# Designing an antibody Fv against a mycobacterial forkhead-associated protein

The target is a forkhead-associated protein from an unclassified Mycobacterium.

Target sequence: MAETVELAMHTLLTAISELPEPTHPDFSPKATKTLADLRRLERLASSAARNAKGSPSVILALSGVRRSYNDLMMRAARSPAATLGQRLYGARHRAELNLEEAANGAGLPVSVLEDAEAERSIAPEAARAIENLIAQLTIS

Starting Fv, numbered sequentially along each chain: VH: QVQLQQSDAELVKPGASVKISCKASGYTGIFLFIHWVKQKPEQGLEWIGYILLFIDRAKYNEKFKGKATLTADKSSSTAYMQLNSLTSEDSAVYFCKMQLDPYWGQGTTLTVSS VL: DIVMTQSQKFMSTSLGNRVSVTCKASQNVFKDLAWFQQKPGQSPKTLIYSATTRDSGVPDRFTGSGSGTDFTLTINNVQSEDLAEYFCQQYESSVRTFGGGTKLEIK

Modelled complex:
Amino acid sequence: MAETVELAMHTLLTAISELPEPTHPDFSPKATKTLADLRRLERLASSAARNAKGSPSVILALSGVRRSYNDLMMRAARSPAATLGQRLYGARHRAELNLEEAANGAGLPVSVLEDAEAERSIAPEAARAIENLIAQLTIS
Amino acid sequence: QVQLQQSDAELVKPGASVKISCKASGYTGIFLFIHWVKQKPEQGLEWIGYILLFIDRAKYNEKFKGKATLTADKSSSTAYMQLNSLTSEDSAVYFCKMQLDPYWGQGTTLTVSS
Amino acid sequence: DIVMTQSQKFMSTSLGNRVSVTCKASQNVFKDLAWFQQKPGQSPKTLIYSATTRDSGVPDRFTGSGSGTDFTLTINNVQSEDLAEYFCQQYESSVRTFGGGTKLEIK
């Protein structure tokens, strides 16, 4: 299991290394696809960590997936074509706010913010509240 | 709308401490970032840090850790900056500013002199 | 720390002219850059944020341009009230840093 996660991770790291600058028109579609793959890999690695009773090699692999996910989300948030979820993730992490704090500030359930960050569909009213939250968190 | 009112100028001796206040009025959100900036004559501006006032969470420029302590009184919407172990190098004008609003406080002049 | 460099410490111009104040970052700050105006004896005032966006109430003769490492504040049709010092500031990093300032004098 750890070897399977590590092999998949090597493929995704290669995809990440081949991404153009965030301003390039190909960046956002490719980064968004790679982020989706990283979310899938994180779920698999998380499940494997529970089943392996915290095997060190699986825990290390999971940590690597999570670090790469965070780094690419922060990079994607810089793109002019960043999705709402990517912008939310970037804004709250730069403000050092967790999902619960951000959700409180938006007047929304945590699950709605989770949906936005995972590129799942959310109501237009929720999207507007998240836009307002991002504006509050913009640092200058 | 939102206004920042700082405490009056201070004249203090080396080795003392001082506490400068910055009162925010007219703000209605929960994410109120109050930044502190130091300005010395003939030198530029230095960012000290910010406090997220209603959450009472501070972030510091590493250069000012141990020198500056940022605190808040949520009930009065007031941020405070305490400066410790004062030397002549701390003589400056200190500004507070909001993150989202262009307005800066009026500045508080600190003079450290024997 | 990201070093912000304003290579021109002083600039002198005449009323009605166009001037450009430059600012260079030591590494990519994307568009996380602000411009401030400080008139003698006053607090700084925000002119531009996000590199190009004028703050409310700022005359449109002030324009910001650039991204990444090279930024410019352009003042068209300079007025007597533009006598001030101008600073850039990056906020890409958690540690904010300012340029050294550019003093604009009017002949």

All structures and binding effects described here are computed, not measured.

## CDR-H1 and the CDR3 loops

The first candidate is VH I30T+L100P, and its predicted binding is better than that of the starting design. VH T30 keeps the isoleucine's contact with target G105 and adds a hydrogen bond from its backbone to target Q136. VH L100 only grazed target A135 and T138, whereas the proline rests against Q136, which VH F31 now releases. Either swap could explain the gain. Both are carried forward as the running best.

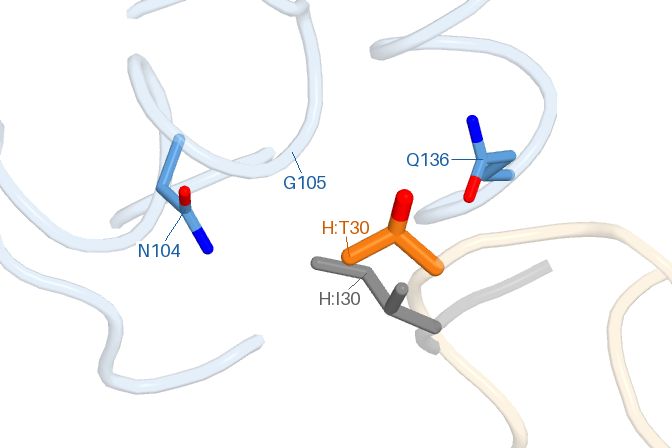
VH I30T beside target N104, G105 and Q136, with the old side chain in gray, the new one in orange and target residues in blue. Dashes in these pictures mark polar contacts in a single prediction; the text follows the consensus of the predictions, so the two can differ.

With VL R96G, predicted binding suffers greatly. The arginine lay in light contact with target I139 and S140, and with glycine there the complex cannot be modelled reliably. So faint a contact hardly explains the loss, though removing a long side chain may leave a cavity or loosen CDR-L3. The arginine stays.

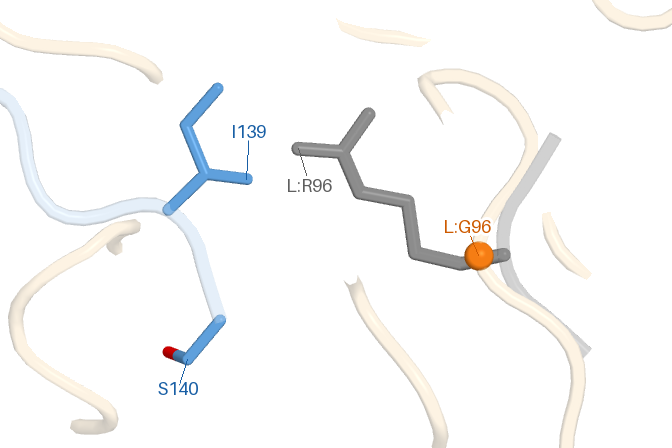
VL R96G near target I139 and S140, with the variant laid onto the earlier design's pose.

The VH Q99S variant gains predicted affinity. The glutamine pressed against target I139, while serine only brushes T138, I139 and S140, and VH F31 recovers its contact with target Q136. A small polar side chain may give the end of the target chain more room to settle. This candidate becomes the running best.

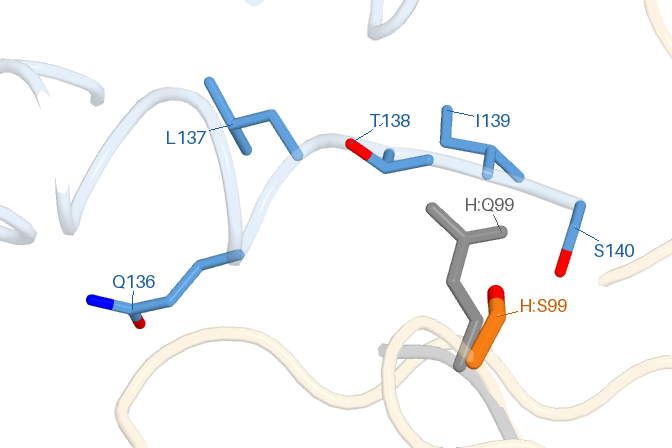
VH Q99S beside target residues Q136 through S140.

## CDR-L1 and target R78

Variant VL F30Y behaves in the model as a binder equivalent to the running best. Both rings lie against target R78, a natural partner for an aromatic face, and the added hydroxyl makes no evident contribution. The swap is not kept.

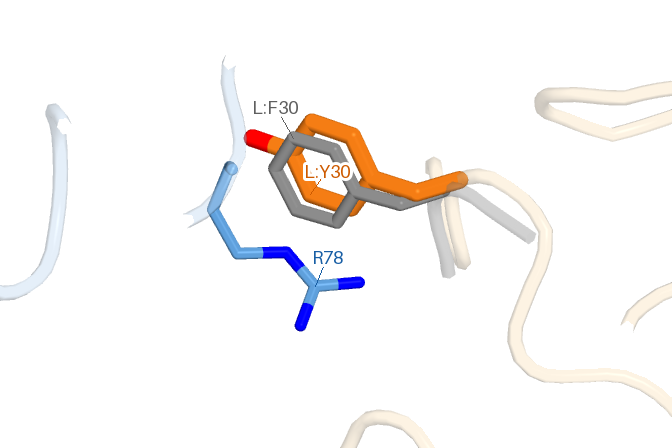
VL F30Y next to target R78.

Should the binder carry VL V29I, its affinity is expected to hold steady. The valine scarcely reached target R78, and isoleucine has no lasting contact with the target, so little seems to be at stake. Valine is retained.

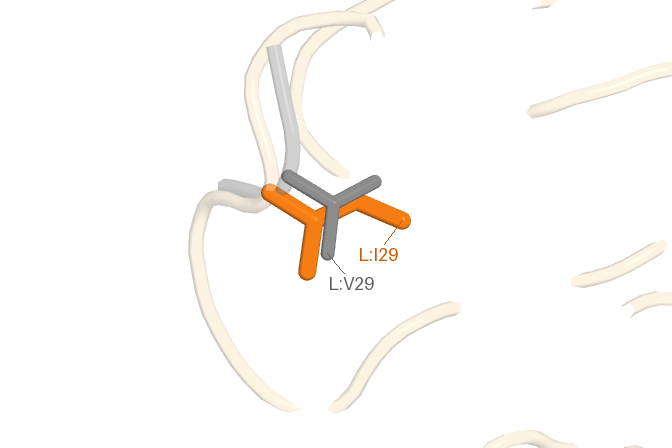
VL V29I, with no target residue close enough to be drawn.

## The VH face opposite target L97, L137 and I139

Predicted binding after VH Y50K is worse than that of the running best. The tyrosine covered target I139, while lysine forms a salt bridge with target E96. Contacts also appear between VH I55 and target E101 and between VL E92 and target R78, but VH F31 leaves target Q136 and VH F33 leaves target L137. New charge pairs apparently fail to repay the lost packing, and the tyrosine stays.

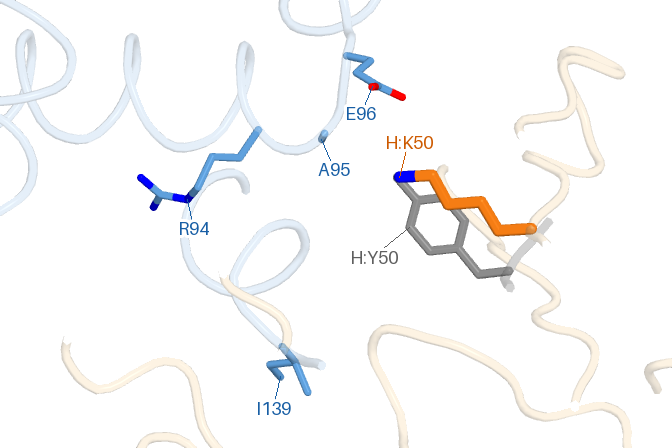
VH Y50K among target R94, A95, E96 and I139.

With VH F31W + VL Y91L, predicted binding suffers severely. VH F31 sat among target L97, G105, L133, Q136 and L137, and VL Y91 lay against target S140. The variant yields no trustworthy structure of the complex. Tryptophan may be too large for that pocket, or leucine a poor substitute for a ring, but the two cannot be separated here. Neither swap is kept.

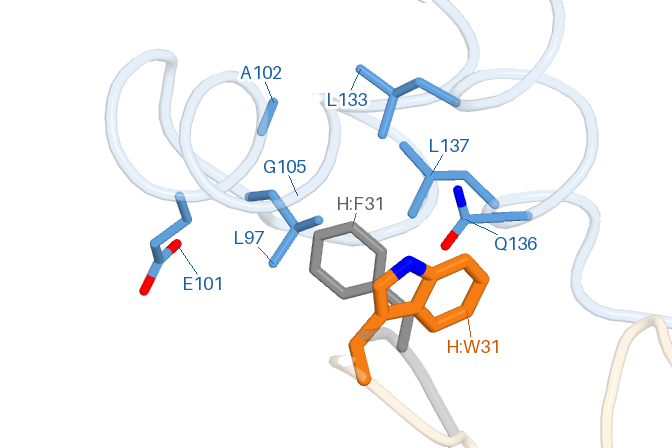
VH F31W laid onto the earlier design's pose, among target L97, E101, A102, G105, L133, Q136 and L137.

The VH F31Y+R57H variant loses a great deal of predicted affinity. VH Y31 keeps the phenylalanine's contacts except target Q136, and hydrogen-bonds to the backbone of target E101. VH R57 had a salt bridge with E101 and a hydrogen bond to the backbone of target E96, whereas the shorter, mostly neutral histidine merely leans on E96. Losing that charge and placing a hydroxyl in a greasy pocket are both plausible costs. The pair is dropped.

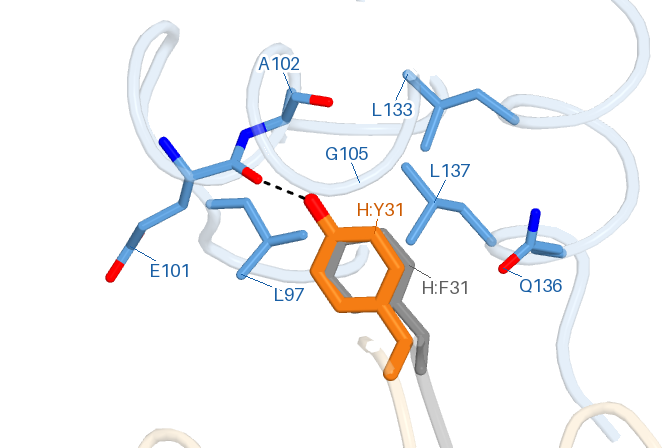
VH F31Y within the patch formed by target L97, E101, A102, G105, L133, Q136 and L137.

Variant VH F31R behaves in the model as a badly compromised binder. Arginine contacts target G105 and A106 and hydrogen-bonds to the G105 backbone, abandoning L97, L133, Q136 and L137. VH T30 also leaves G105, although VH S99 gains a hydrogen bond to the backbone of target I139. This swap isolates position 31, and suggests that polar bonds cannot replace a nonpolar ring nested among leucines. Phenylalanine stays.

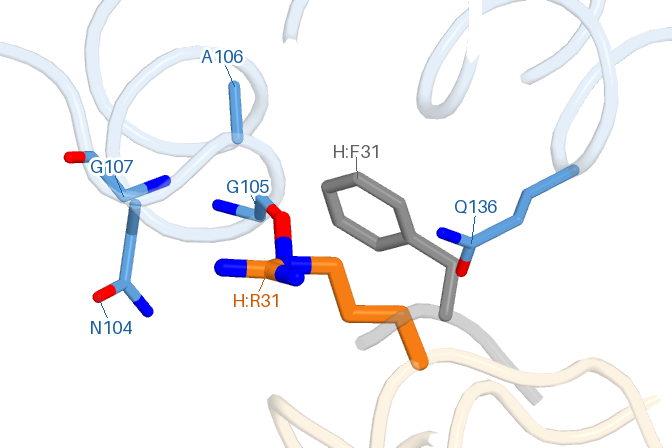
VH F31R near target N104, G105, A106, G107 and Q136, with the old binder laid onto the new pose.

Should the binder carry VH F33W, its affinity is expected to rise. Tryptophan keeps the phenylalanine's contacts with target L137 and I139 and extends to A95. VH S99 also closes on I139, and VL E92 forms a salt bridge with target R78. There seems to be room here for a broader ring that buries more nonpolar surface. This candidate becomes the running best.

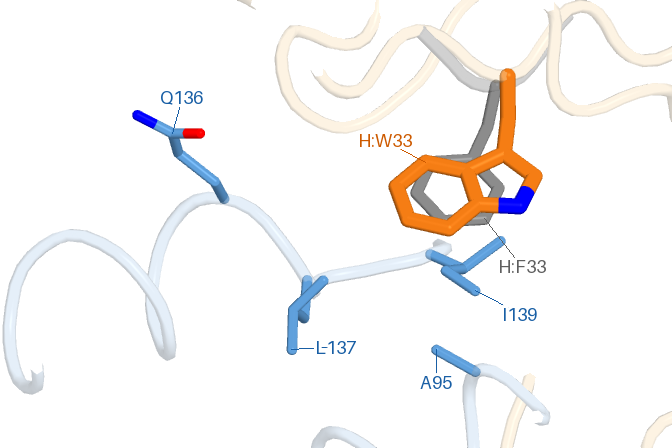
VH F33W beside target A95, Q136, L137 and I139.

## Around target I139 and S140

Predicted binding after VH K97N + VL E92Q is far worse than that of the running best. VH K97 hydrogen-bonded to the backbone of target S140, a contact the shorter asparagine does not make. At VL 92, the salt bridge with target R78 gives way to glancing contacts with R78 and R94. VH W33 and Y50 lose target I139, and VH S99 loses its hydrogen bond to S140. New contacts of VH W33 and H35 with S140, and of VH I55 with target E101, evidently do not compensate. Either lost charge could be responsible, and both original residues stay.

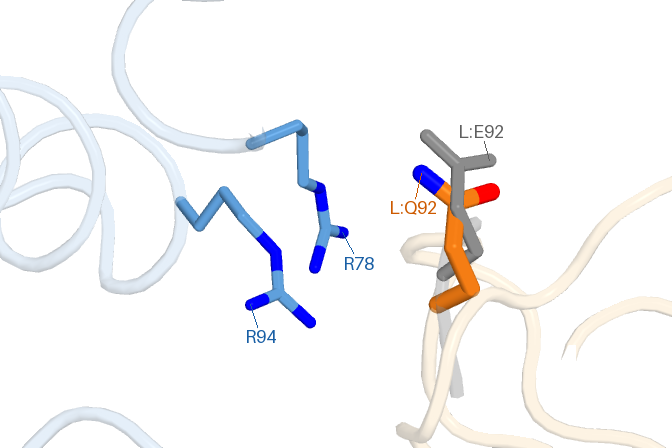
VL E92Q near target R78 and R94.

With VH S99V, predicted binding suffers sharply. Valine still touches target I139 but lacks the hydroxyl needed for serine's hydrogen bond to the S140 backbone. VH K97 loses its own bond to S140, and VH W33 and Y50 come away from I139, although VH I55 meets target E101. A branched, nonpolar side chain appears to unseat this whole stretch, so serine is retained.

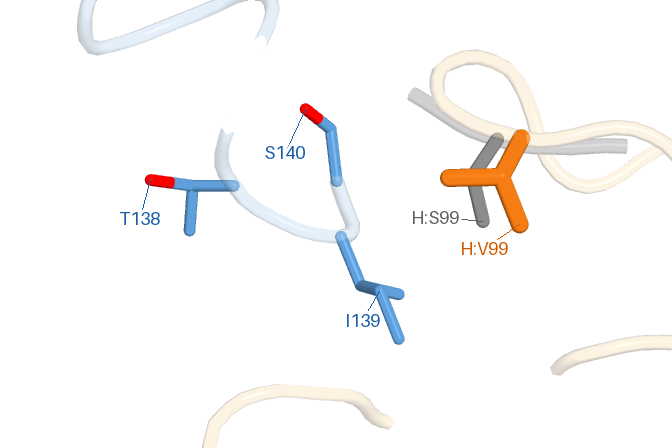
VH S99V beside target T138, I139 and S140.

The VH F54Y + VL Y91F variant keeps its predicted affinity. VH F54 lay against target N104 and G105, and the tyrosine drifts free. VL F91 extends the old contact with target S140 to T138 and I139, and its backbone hydrogen-bonds to target R94. VH I55 gains target E101, while VH F31 gives up target Q136. The effects may cancel or may all be small, and neither swap is carried forward.

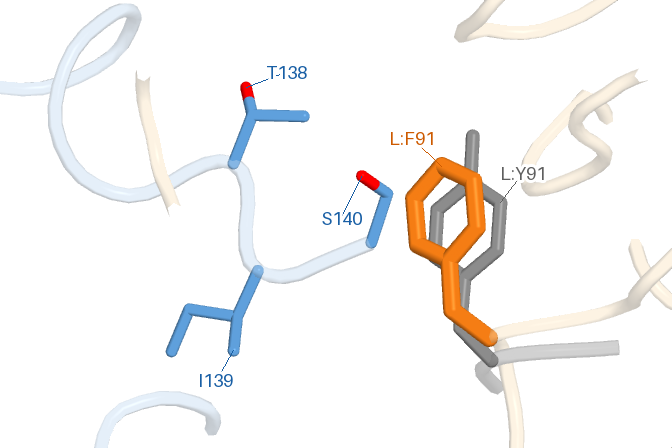
VL Y91F beside target T138, I139 and S140.

## CDR-H2 and CDR-H3

Variant VH I55L behaves in the model as a binder on par with the running best. Isoleucine skimmed target L97 and E101, and leucine sits more firmly against E101. Contact between this position and E101 has already appeared in both neutral and weaker candidates, so it probably counts for little. Isoleucine stays.

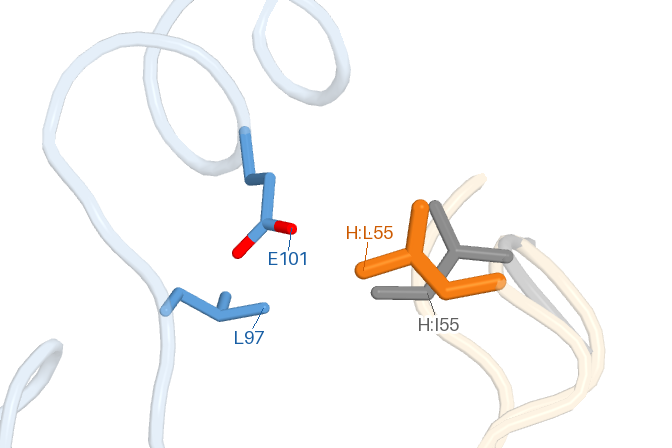
VH I55L near target L97 and E101.

Should the binder carry VH I55A+S99M, its affinity is expected to fall steeply. The pose shifts, and neither new residue keeps hold of the target, so the faint contacts of VH I55 and the serine's grip on target I139 and S140 disappear. VH T30 loses target G105, VH F31 loses Q136 and VH W33 loses A95. Bulky methionine is the likelier cause, given the result with valine, but alanine is not tested alone. Both swaps are dropped.

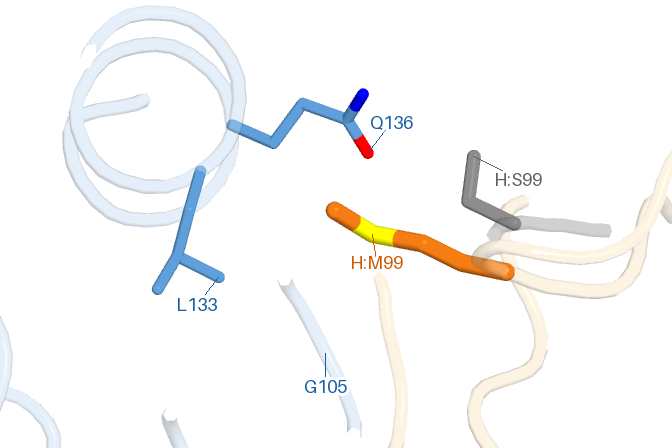
VH S99M with target G105, L133 and Q136, the old binder laid onto the new pose.

Predicted binding after VH D56S is on par with that of the running best. Neither aspartate nor serine engages the target consistently, and the only new contact is again VH I55 with target E101. The charge seems unimportant, and the swap is not kept.

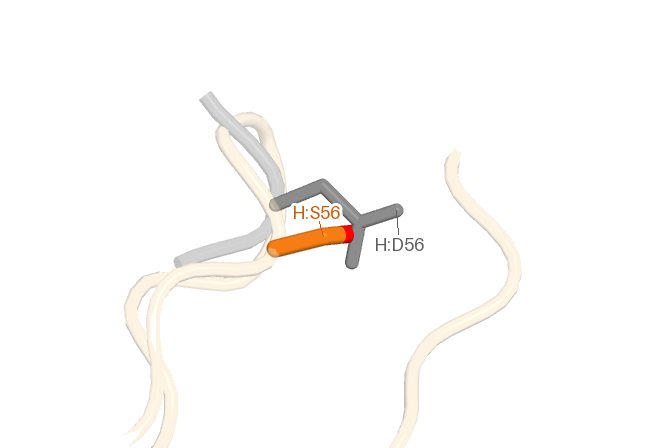
VH D56S, with no target residue near enough to be shown.

With VH F54S, predicted binding is essentially unaffected. Serine gives up the ring's contacts with target N104 and G105, VL R96 loses its packing against target I139, and VH I55 picks up target E101. A visible contact can therefore be dispensable, perhaps because this one lies at the rim. The running best is unchanged.

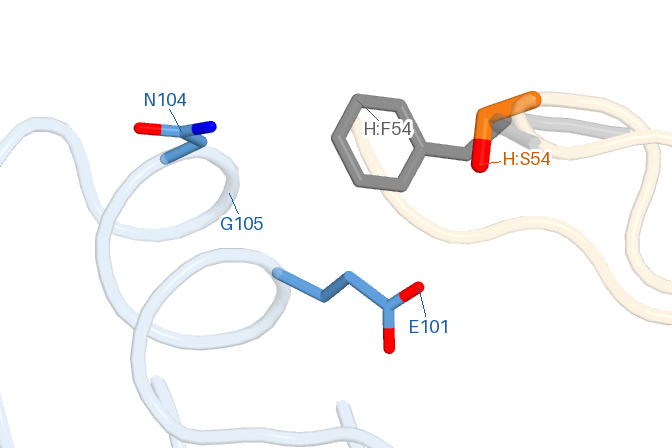
VH F54S near target E101, N104 and G105.

## What this target wants from a binder

The best design overall carries VH I30T+F33W+Q99S+L100P with VL unchanged. It is predicted to bind far better than the start, and its interface is modelled with confidence.

Final sequence: VH: QVQLQQSDAELVKPGASVKISCKASGYTGTFLWIHWVKQKPEQGLEWIGYILLFIDRAKYNEKFKGKATLTADKSSSTAYMQLNSLTSEDSAVYFCKMSPDPYWGQGTTLTVSS VL: DIVMTQSQKFMSTSLGNRVSVTCKASQNVFKDLAWFQQKPGQSPKTLIYSATTRDSGVPDRFTGSGSGTDFTLTINNVQSEDLAEYFCQQYESSVRTFGGGTKLEIK

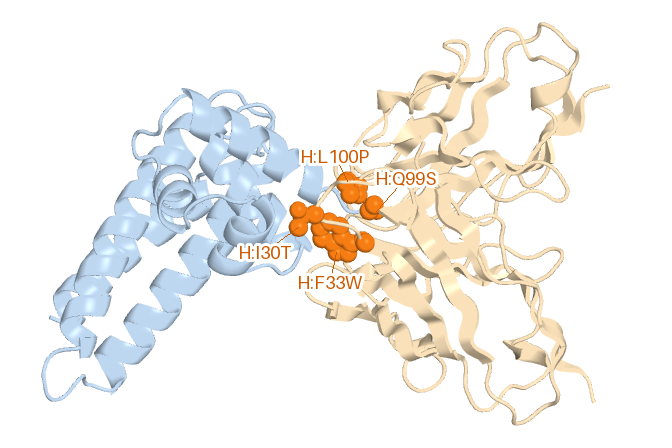
The whole final complex, with the target in pale blue, the binder in pale orange and side chains that differ from the start as orange spheres.

The predictions favor an aromatic core: phenylalanine at VH 31 among target L97, L133 and L137, tryptophan at VH 33 over A95, L137 and I139, and tyrosine at VH 50 against I139. VH T30 and P100, near target G105 and Q136, are favored as a pair.

At target I139 and S140, they favor a small hydrogen-bonding serine at VH 99 and a retained arginine at VL 96, with VH K97 and VL Q89 also bonding to the S140 backbone. Complementary charges flank this region: VH R57 and K59 face target E101 and E96, and VL D32 and E92 face target R78. These look worth preserving, although none is tested alone.

The predictions argue against trading the rings at VH 31 or 50 for positive charges, placing larger nonpolar residues at VH 99, or cutting VL 96 back to glycine. VH 54 to 56 and VL 29 and 30 tolerate the single swaps tried, with no predicted gain.